Interviewer: The target is the tyrosine specific protein phosphatases domain-containing protein from Candidatus Jorgensenbacteria bacterium.

Target sequence: MTPTRTLHSKEPVFEYNQITENIFIGTNMCCQTHFDDDLIAQDVWADISLEGERLDMPFGVSYFGWLPVEDGLAPTDDQMKFGVAMLDQLIGMGKRLYVHCEHGHGRSPTLVAAYFIMKGDSVGDAIERIRKKRSMIHITPKQKKALERWYTHVNSE

Starting minibinder: SRRAEEYLREANEALDRALAHFDREAVRLRREYPDLEPVLVASVDPEGSGGKLEVDASIQLRPKR

Computed backbone of the complex, before any changes:
């Protein structure tokens, strides 16, 4: 009996993109047993995970944030608030951050987009700023709806 | 903007407390356990409680690389 899928065909490879001076987005292969040496060499000392399915082992970083989200879903309002605050404060301290989920396609781009929205972007512009550097991102309808709600919270009412 | 700052106030306050505590304890922990590295660990579970922000923050001692 052959399984219909294998772990190799479903496991991400290690790859990432630098979105801004301070923000990297990539796969969960940063931190299987320790934080990646090449990321450390690029002065990345913070690991922010939105993967709810696995806990990182980020030996070597000074800050580990965990905002577990089911694949395809969006961070809750509380996860968005704290996650954006964490990104903003660590960036203000001059830190570089690796923000990831399993593949770096949906959950982690959603949080980074929320950060850009807090800094003044529209929802569309925030997503496009990320897509210009990481072209394969895929924001689901639920993630898009959460970003629209976030925009409303931080810009009016 | 002013609205964004107010909306994020609770999150910023929780983070400020965690970071301040980490800074104080990290100095002591590095002296007391020189072969270990203190790491600030913070999480927010999707299952919140009563509409109030709940942050789980701790300091972990981990082997140096």
């Amino acid at each position: 009996m052959t399984p219909t899928r294998t772990l190799h065909s479903k496991e991400p490879v290690f790859e990432y993109n630098q979105i801004t001076e301070n923000i990297f987005i990539g796969t969960n292969m940063c931190c299987q047993t320790h934080f990646d040496d090449d990321l450390i060499a690029q002065d990345v000392w913070a690991d922010i995970s939105l993967e709810g399915e696995r806990l990182d082992m980020p030996f070597g970083v000074s800050y580990f944030g965990w905002l577990p989200v089911e694949d395809g879903l969006a961070p809750t309002d509380d996860q968005m608030k704290f996650g954006v605050a964490m990104l903003d404060q660590l960036i203000g301290m001059g830190k570089r951050l690796y923000v990831h989920c399993e593949h770096g396609h949906g959950r982690s781009p959603t949080l980074v987009a929320a950060y850009f929205i807090m800094k003044g972007d529209s929802v569309g512009d925030a997503i496009e700023r990320i897509r210009k550097k990481r072209s394969m991102i895929h924001i689901t309808p639920k993630q898009k709806k959460a970003l629209e709600r976030w925009y409303t919270h931080v810009n009016s009412e | 903007s002013r609205r964004a700052e107010e909306y994020l106030r609770e999150a910023n306050e929780a983070l400020d407390r965690a970071l301040a505590h980490f800074d104080r304890e990290a100095v002591r922990l590095r002296r007391e356990y020189p072969d270990l590295e203190p790491v600030l660990v913070a999480s927010v579970d999707p299952e919140g409680s009563g509409g109030k922000l709940e942050v789980d923050a701790s300091i972990q001692l981990r082997p140096k690389r």

Designer: Every structure and binding outcome here is computed, with no measurements behind it.

Interviewer: Will the target be bound less tightly after D45G in the binder?

Designer: Yes, far less tightly, the prediction says. Asp45 sits in a loop and only grazes the target's Gln79, yet with glycine there is no reliable pose. Glycine may loosen the backbone, but so faint a contact doesn't explain the loss. The starting design remains the incumbent.

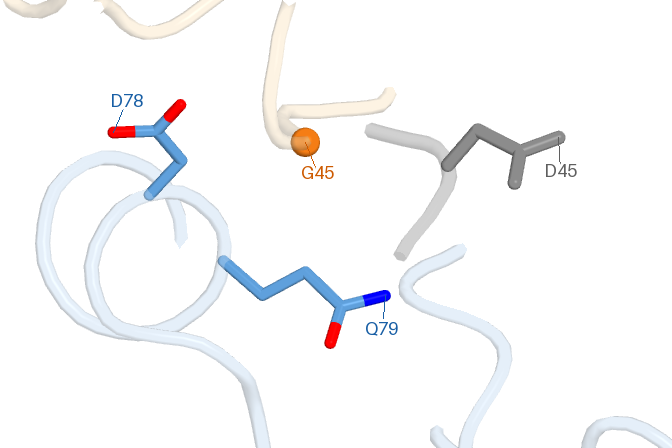
D45G overlaid on the earlier pose near target Asp78 and Gln79, with the old side chain gray, the new one orange and target residues blue. The close-ups each come from a single predicted structure, whose polar contacts are dashed; the text follows the consensus of the predictions, so the two can differ.

Interviewer: Is the G50P variant likely to gain or lose affinity?

Designer: It is predicted to gain. Neither residue makes lasting contact with the target from this loop position. Proline restricts the backbone, so it may steady the loop in a useful shape. This variant becomes the incumbent.

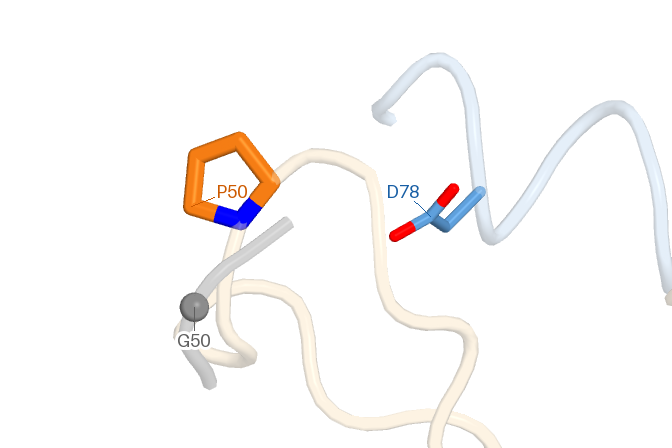
G50P near target Asp78, with the old binder overlaid on the new pose.

Interviewer: Is it true that R62K would leave binding unaffected?

Designer: Yes, essentially unaffected in the model. On the binder's second strand, lysine rests against the target's Phe59 as arginine does, and both offer a long carbon stem to the ring. The binder's Val39 also picks up target Tyr63, but the incumbent stays.

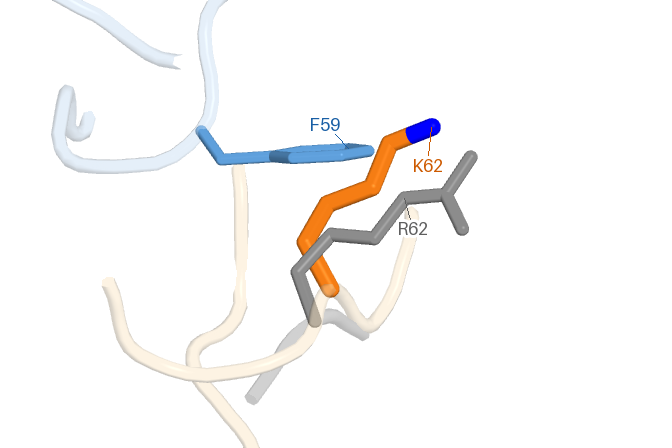
R62K beside target Phe59.

Interviewer: If the L40H variant were built, would it beat the incumbent?

Designer: Probably not; it is predicted to fall far short. Leu40, on the first strand, forms backbone hydrogen bonds with the target's Ser62 and Phe64 and lies against Tyr63. Histidine keeps all that. Nearby, binder Val41 loses target Phe64, while binder Val39 and Pro63 gain contacts. A more polar ring may suit Tyr63 less well, though the contacts hardly explain so large a drop.

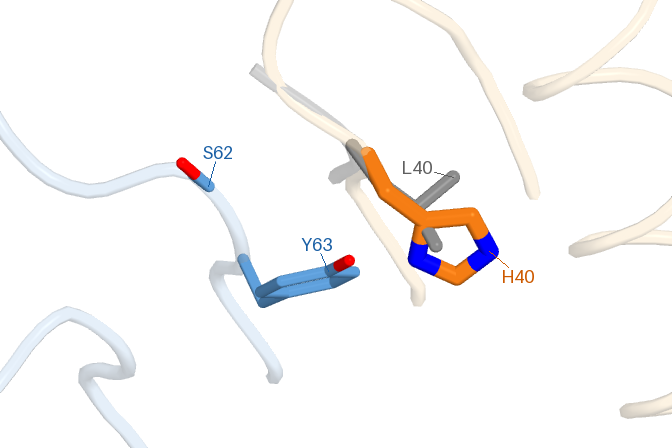
L40H with target Ser62 and Tyr63.

Interviewer: What do D45G and R62K together do to binding strength?

Designer: Predicted binding strength increases. Gly45 brushes the target's Pro68 and Thr76 as well as Gln79, and Lys62 stays on Phe59. Neither swap helped alone, although D45G was first tried without Pro50. The effect of glycine may therefore depend on that proline, on Lys62 or on both. The pair joins Pro50 in the new incumbent.

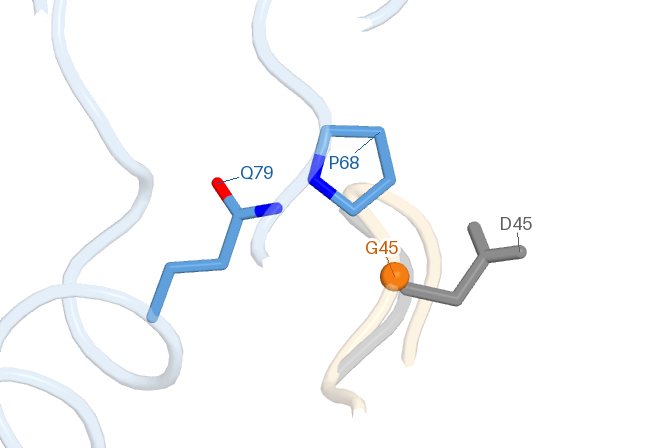
D45G with target Pro68 and Gln79.

Interviewer: Does F22L damage binding?

Designer: It does; predicted binding suffers badly. Phe22, on the binder's helix, packs against the target's Tyr63, and with leucine the model finds no dependable arrangement. Leucine is still hydrophobic, so the site seems to need the reach or flat face of the aromatic ring.

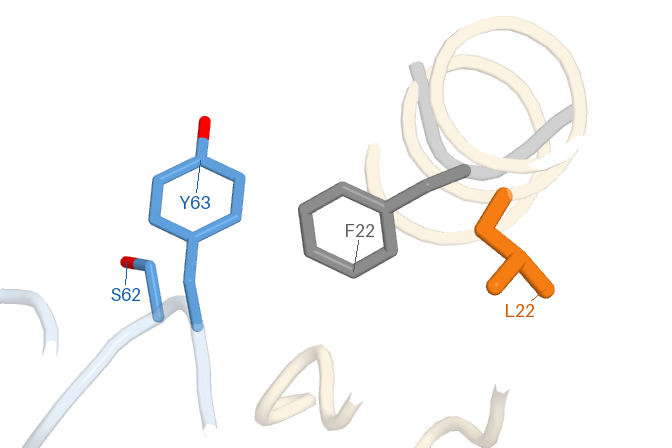
F22L overlaid on the earlier pose, with target Ser62 and Tyr63.

Interviewer: Will the target be held less tightly after Y7Q and A11L?

Designer: Yes, the predicted hold is far weaker. In the incumbent's helix, Tyr7 lies against the target's Lys81, Trp150, His153 and Val154, and Ala11 also meets Lys81. The variant has no convincing pose. Glutamine gives up a broad aromatic surface and leucine may crowd a tight spot, but neither swap can be singled out.

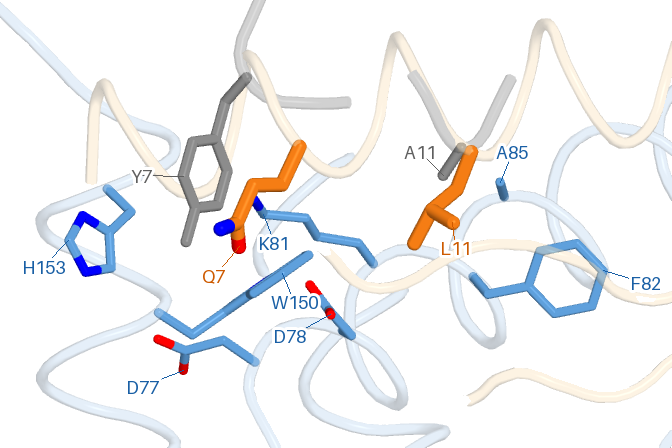
Y7Q and A11L overlaid on the earlier pose, with target residues including Lys81, Trp150 and His153.

Interviewer: Would the V41E variant gain or lose affinity?

Designer: It is expected to lose a great deal. Val41 sits in the first strand against the target's Phe64, and with glutamate the complex is no longer modelled with confidence. Valine favors strands and suits an aromatic neighbor, whereas a charge there is probably costly to shield from water.

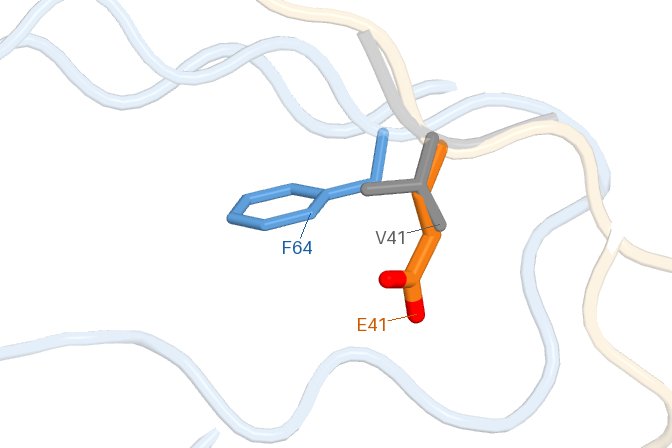
V41E overlaid on the earlier pose, beside target Phe64.

Interviewer: Would V44Y leave binding as it is?

Designer: No, predicted binding drops sharply. Val44, in the same strand, makes backbone hydrogen bonds to the target's Trp66 and Gln79 and nestles among Leu67, Asp78, Gln79 and Phe82. Tyrosine keeps the bonds but loses Leu67. Elsewhere, binder Ala11 leaves target Lys81, while binder Leu19 and Leu53 gain contacts. I infer that the ring is too large to seat where valine does.

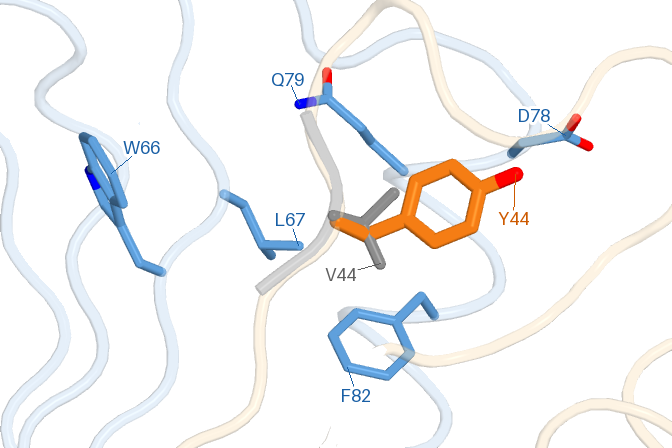
V44Y among target Trp66, Leu67, Asp78, Gln79 and Phe82.

Interviewer: Would an L53V variant outdo the incumbent?

Designer: Probably not; the model puts it far behind. Leu53 reaches from a loop to the target's Asp78, while valine meets Lys81 and Phe82 instead. The shorter side chain may make the loop settle differently, but the contacts don't account for the size of the loss.

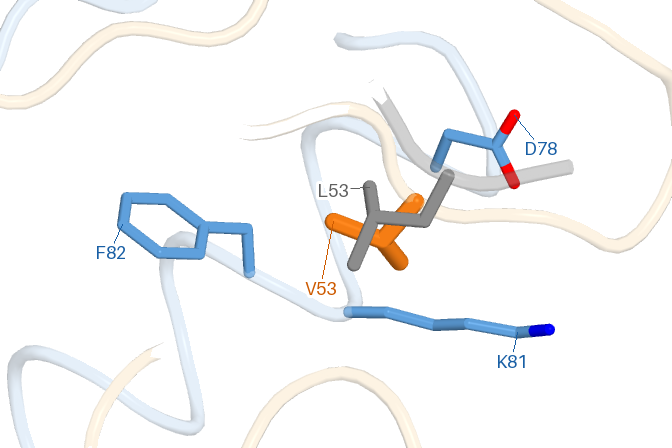
L53V with target Asp78, Lys81 and Phe82.

Interviewer: What impact does V44T have on binding strength?

Designer: Computed binding strength decreases greatly. Threonine keeps the backbone pairing with the target's Trp66 and still touches Leu67, Gln79 and Phe82, but loses Asp78 and the hydrogen bond to Gln79. New contacts from binder Leu19 and Arg65 don't compensate. Threonine is nearly valine's shape, so taken with tyrosine, it suggests the site wants something both compact and nonpolar.

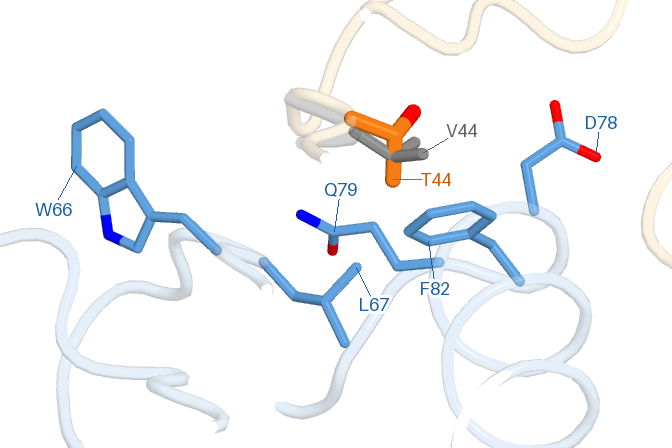
V44T among target Trp66, Leu67, Asp78, Gln79 and Phe82.

Interviewer: Do L8I and G45V together harm binding?

Designer: They do, severely, according to the prediction. Leu8 on the helix packs against the target's Lys81, Met118 and Trp150, while Gly45 only skims the surface. With both swaps, no trustworthy pose emerges. Each new residue branches close to the backbone, which could strain the helix or the loop, and either might be responsible.

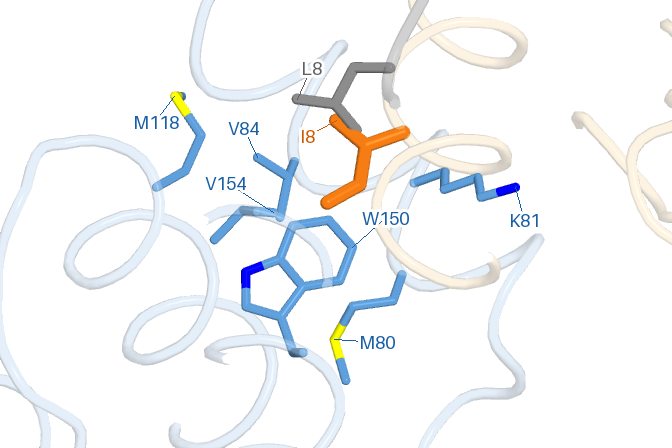
L8I overlaid on the earlier pose, with target residues including Lys81, Met118 and Trp150.

Interviewer: Will R65N loosen the grip on the target?

Designer: No, the predicted grip is about equally tight. In the incumbent, the binder's terminal Arg65 forms a salt bridge with the target's Asp37, hydrogen bonds to His34 and the Phe35 backbone, and touches Gly60. Asparagine keeps none of this. Polar contacts at a mobile chain end may be worth little, since water competes for them. The incumbent keeps its arginine.

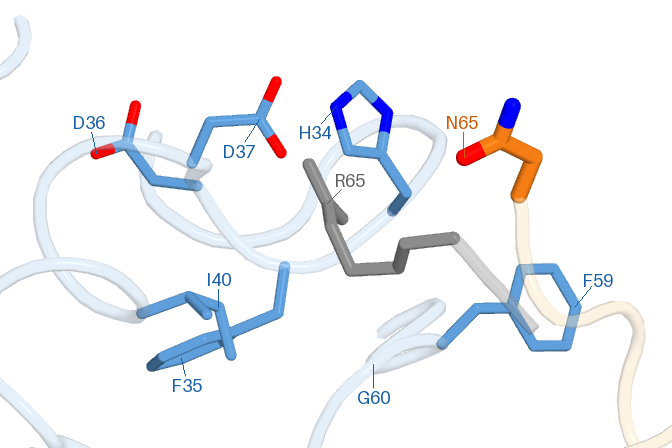
R65N with target residues including His34, Phe35, Asp37 and Gly60.

Interviewer: Is a variant with D16Y and R65N likely to gain or lose affinity?

Designer: It is predicted to lose. Asp16 on the helix hydrogen bonds to the target's Gln89, which tyrosine only grazes, and Asn65 again has no lasting contact. Since R65N alone made little difference, D16Y is the likelier cause, perhaps because the bulky ring cannot place its hydroxyl for that bond.

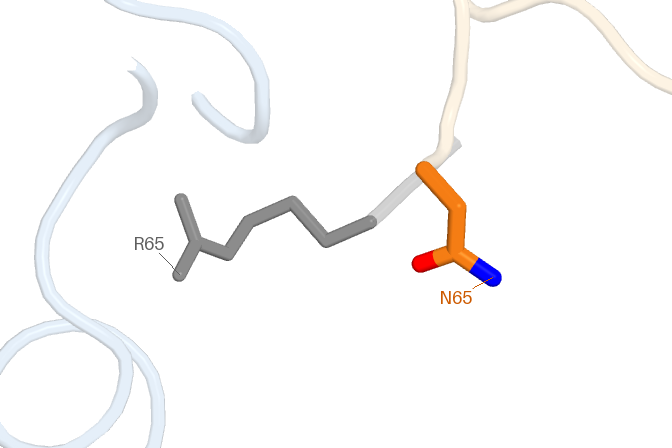
R65N with the old binder overlaid on the new pose and no target residue close enough to draw.

Interviewer: Is it true that D16S would make no difference to binding?

Designer: No, binding is predicted to rise. Serine keeps the hydrogen bond to the target's Gln89, although binder Tyr7 slips off target Val154. A small, neutral side chain may make that bond without the cost of partly burying a charge, which also fits tyrosine's poorer showing. Ser16 goes into the new incumbent.

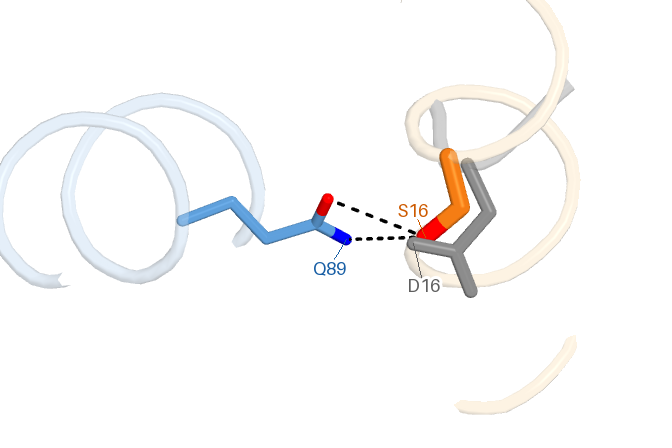
D16S beside target Gln89.

Interviewer: Supposing G45Q were built, would it beat that incumbent?

Designer: Probably not; they are modelled as about even. Glycine brushes the target's Pro68, Thr76 and Gln79, and glutamine brushes Trp66, Pro68 and Gln79. Binder Arg65 also gains target Phe59. Glycine is apparently not essential in this background, and it stays in the incumbent.

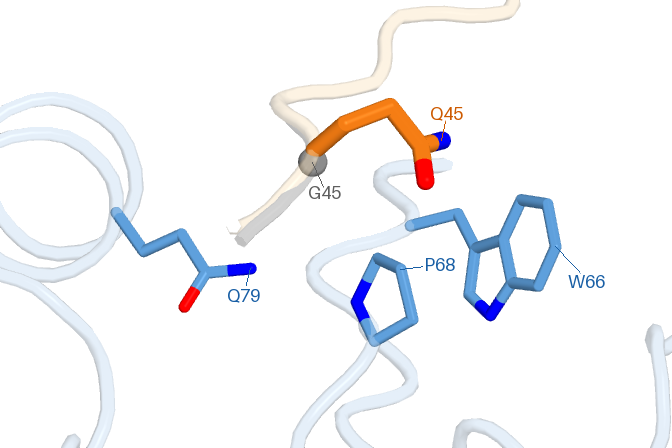
G45Q with target Trp66, Pro68 and Gln79.

Interviewer: How does D23F affect binding strength?

Designer: Predicted binding strength falls steeply. Asp23, on the helix, has no persistent contact with the target, yet phenylalanine leaves the model without a reliable pose. The contacts offer no explanation. A large hydrophobic ring might disturb the binder's own packing next to Phe22.

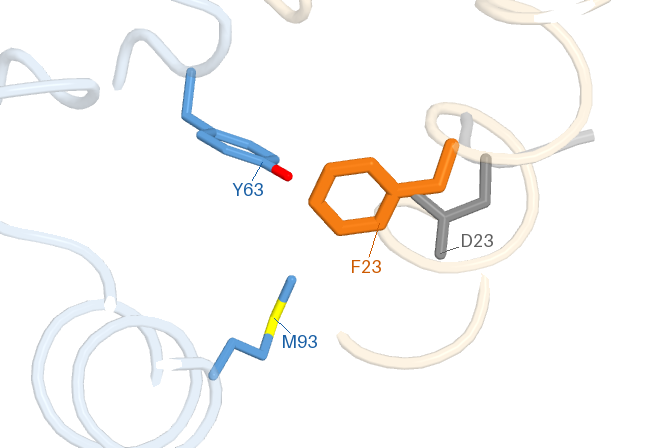
D23F overlaid on the earlier pose, near target Tyr63 and Met93.

Interviewer: Does L40D damage binding to the target?

Designer: It does; the predicted loss is large. Leucine pairs its backbone with the target's Ser62 and Phe64 and covers Tyr63, whereas the aspartate variant finds no confident placement. Aspartate is charged and a poor strand former. Together with histidine, it suggests that this position needs a nonpolar side chain.

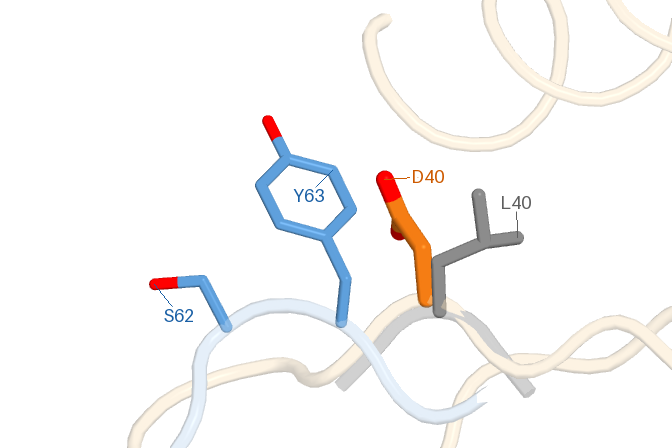
L40D with target Ser62 and Tyr63.

Interviewer: Which design comes out best overall?

Designer: The one carrying D16S, D45G, G50P and R62K. Its interface is modelled with confidence, and it is predicted to bind far better than the starting design.

Final sequence: SRRAEEYLREANEALSRALAHFDREAVRLRREYPDLEPVLVASVGPEGSPGKLEVDASIQLKPKR

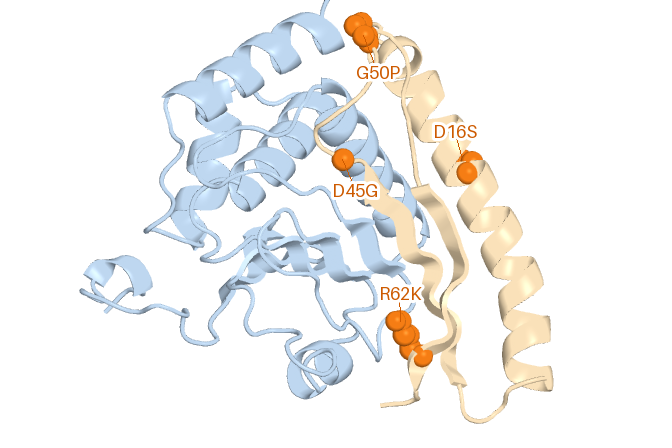
The final complex, with the target pale blue, the binder pale orange and the side chains that differ from the start as orange spheres.

Interviewer: What does this target want from a binder?

Designer: The predictions favor a strand that pairs its backbone with the target's Ser62, Phe64 and Trp66, using binder positions 40, 42 and 44. Its key side chains should be nonpolar: leucine at 40 against target Tyr63, valine at 41 against Phe64, and a compact valine at 44 between Leu67 and Phe82.

Alongside it, they favor a helix with an aromatic Phe22 on target Tyr63 and a small polar Ser16 bonding to Gln89. Binder Tyr7, Leu8 and Ala11 cover the patch around target Lys81 and Trp150, though they were only changed in paired swaps. Binder Leu15 lies against target Phe82, Ala85 and Met86, and is untested.

In the binder's loop, the models prefer proline at 50 and leucine at 53, while the effect of changing 45 depends on context. Position 62 accepts lysine or arginine, and the salt bridge from 65 appears dispensable. The predictions argue against polar or charged side chains at 40, 41 and 44, large rings at 16, 23 and 44, and smaller replacements for Phe22 or Leu53.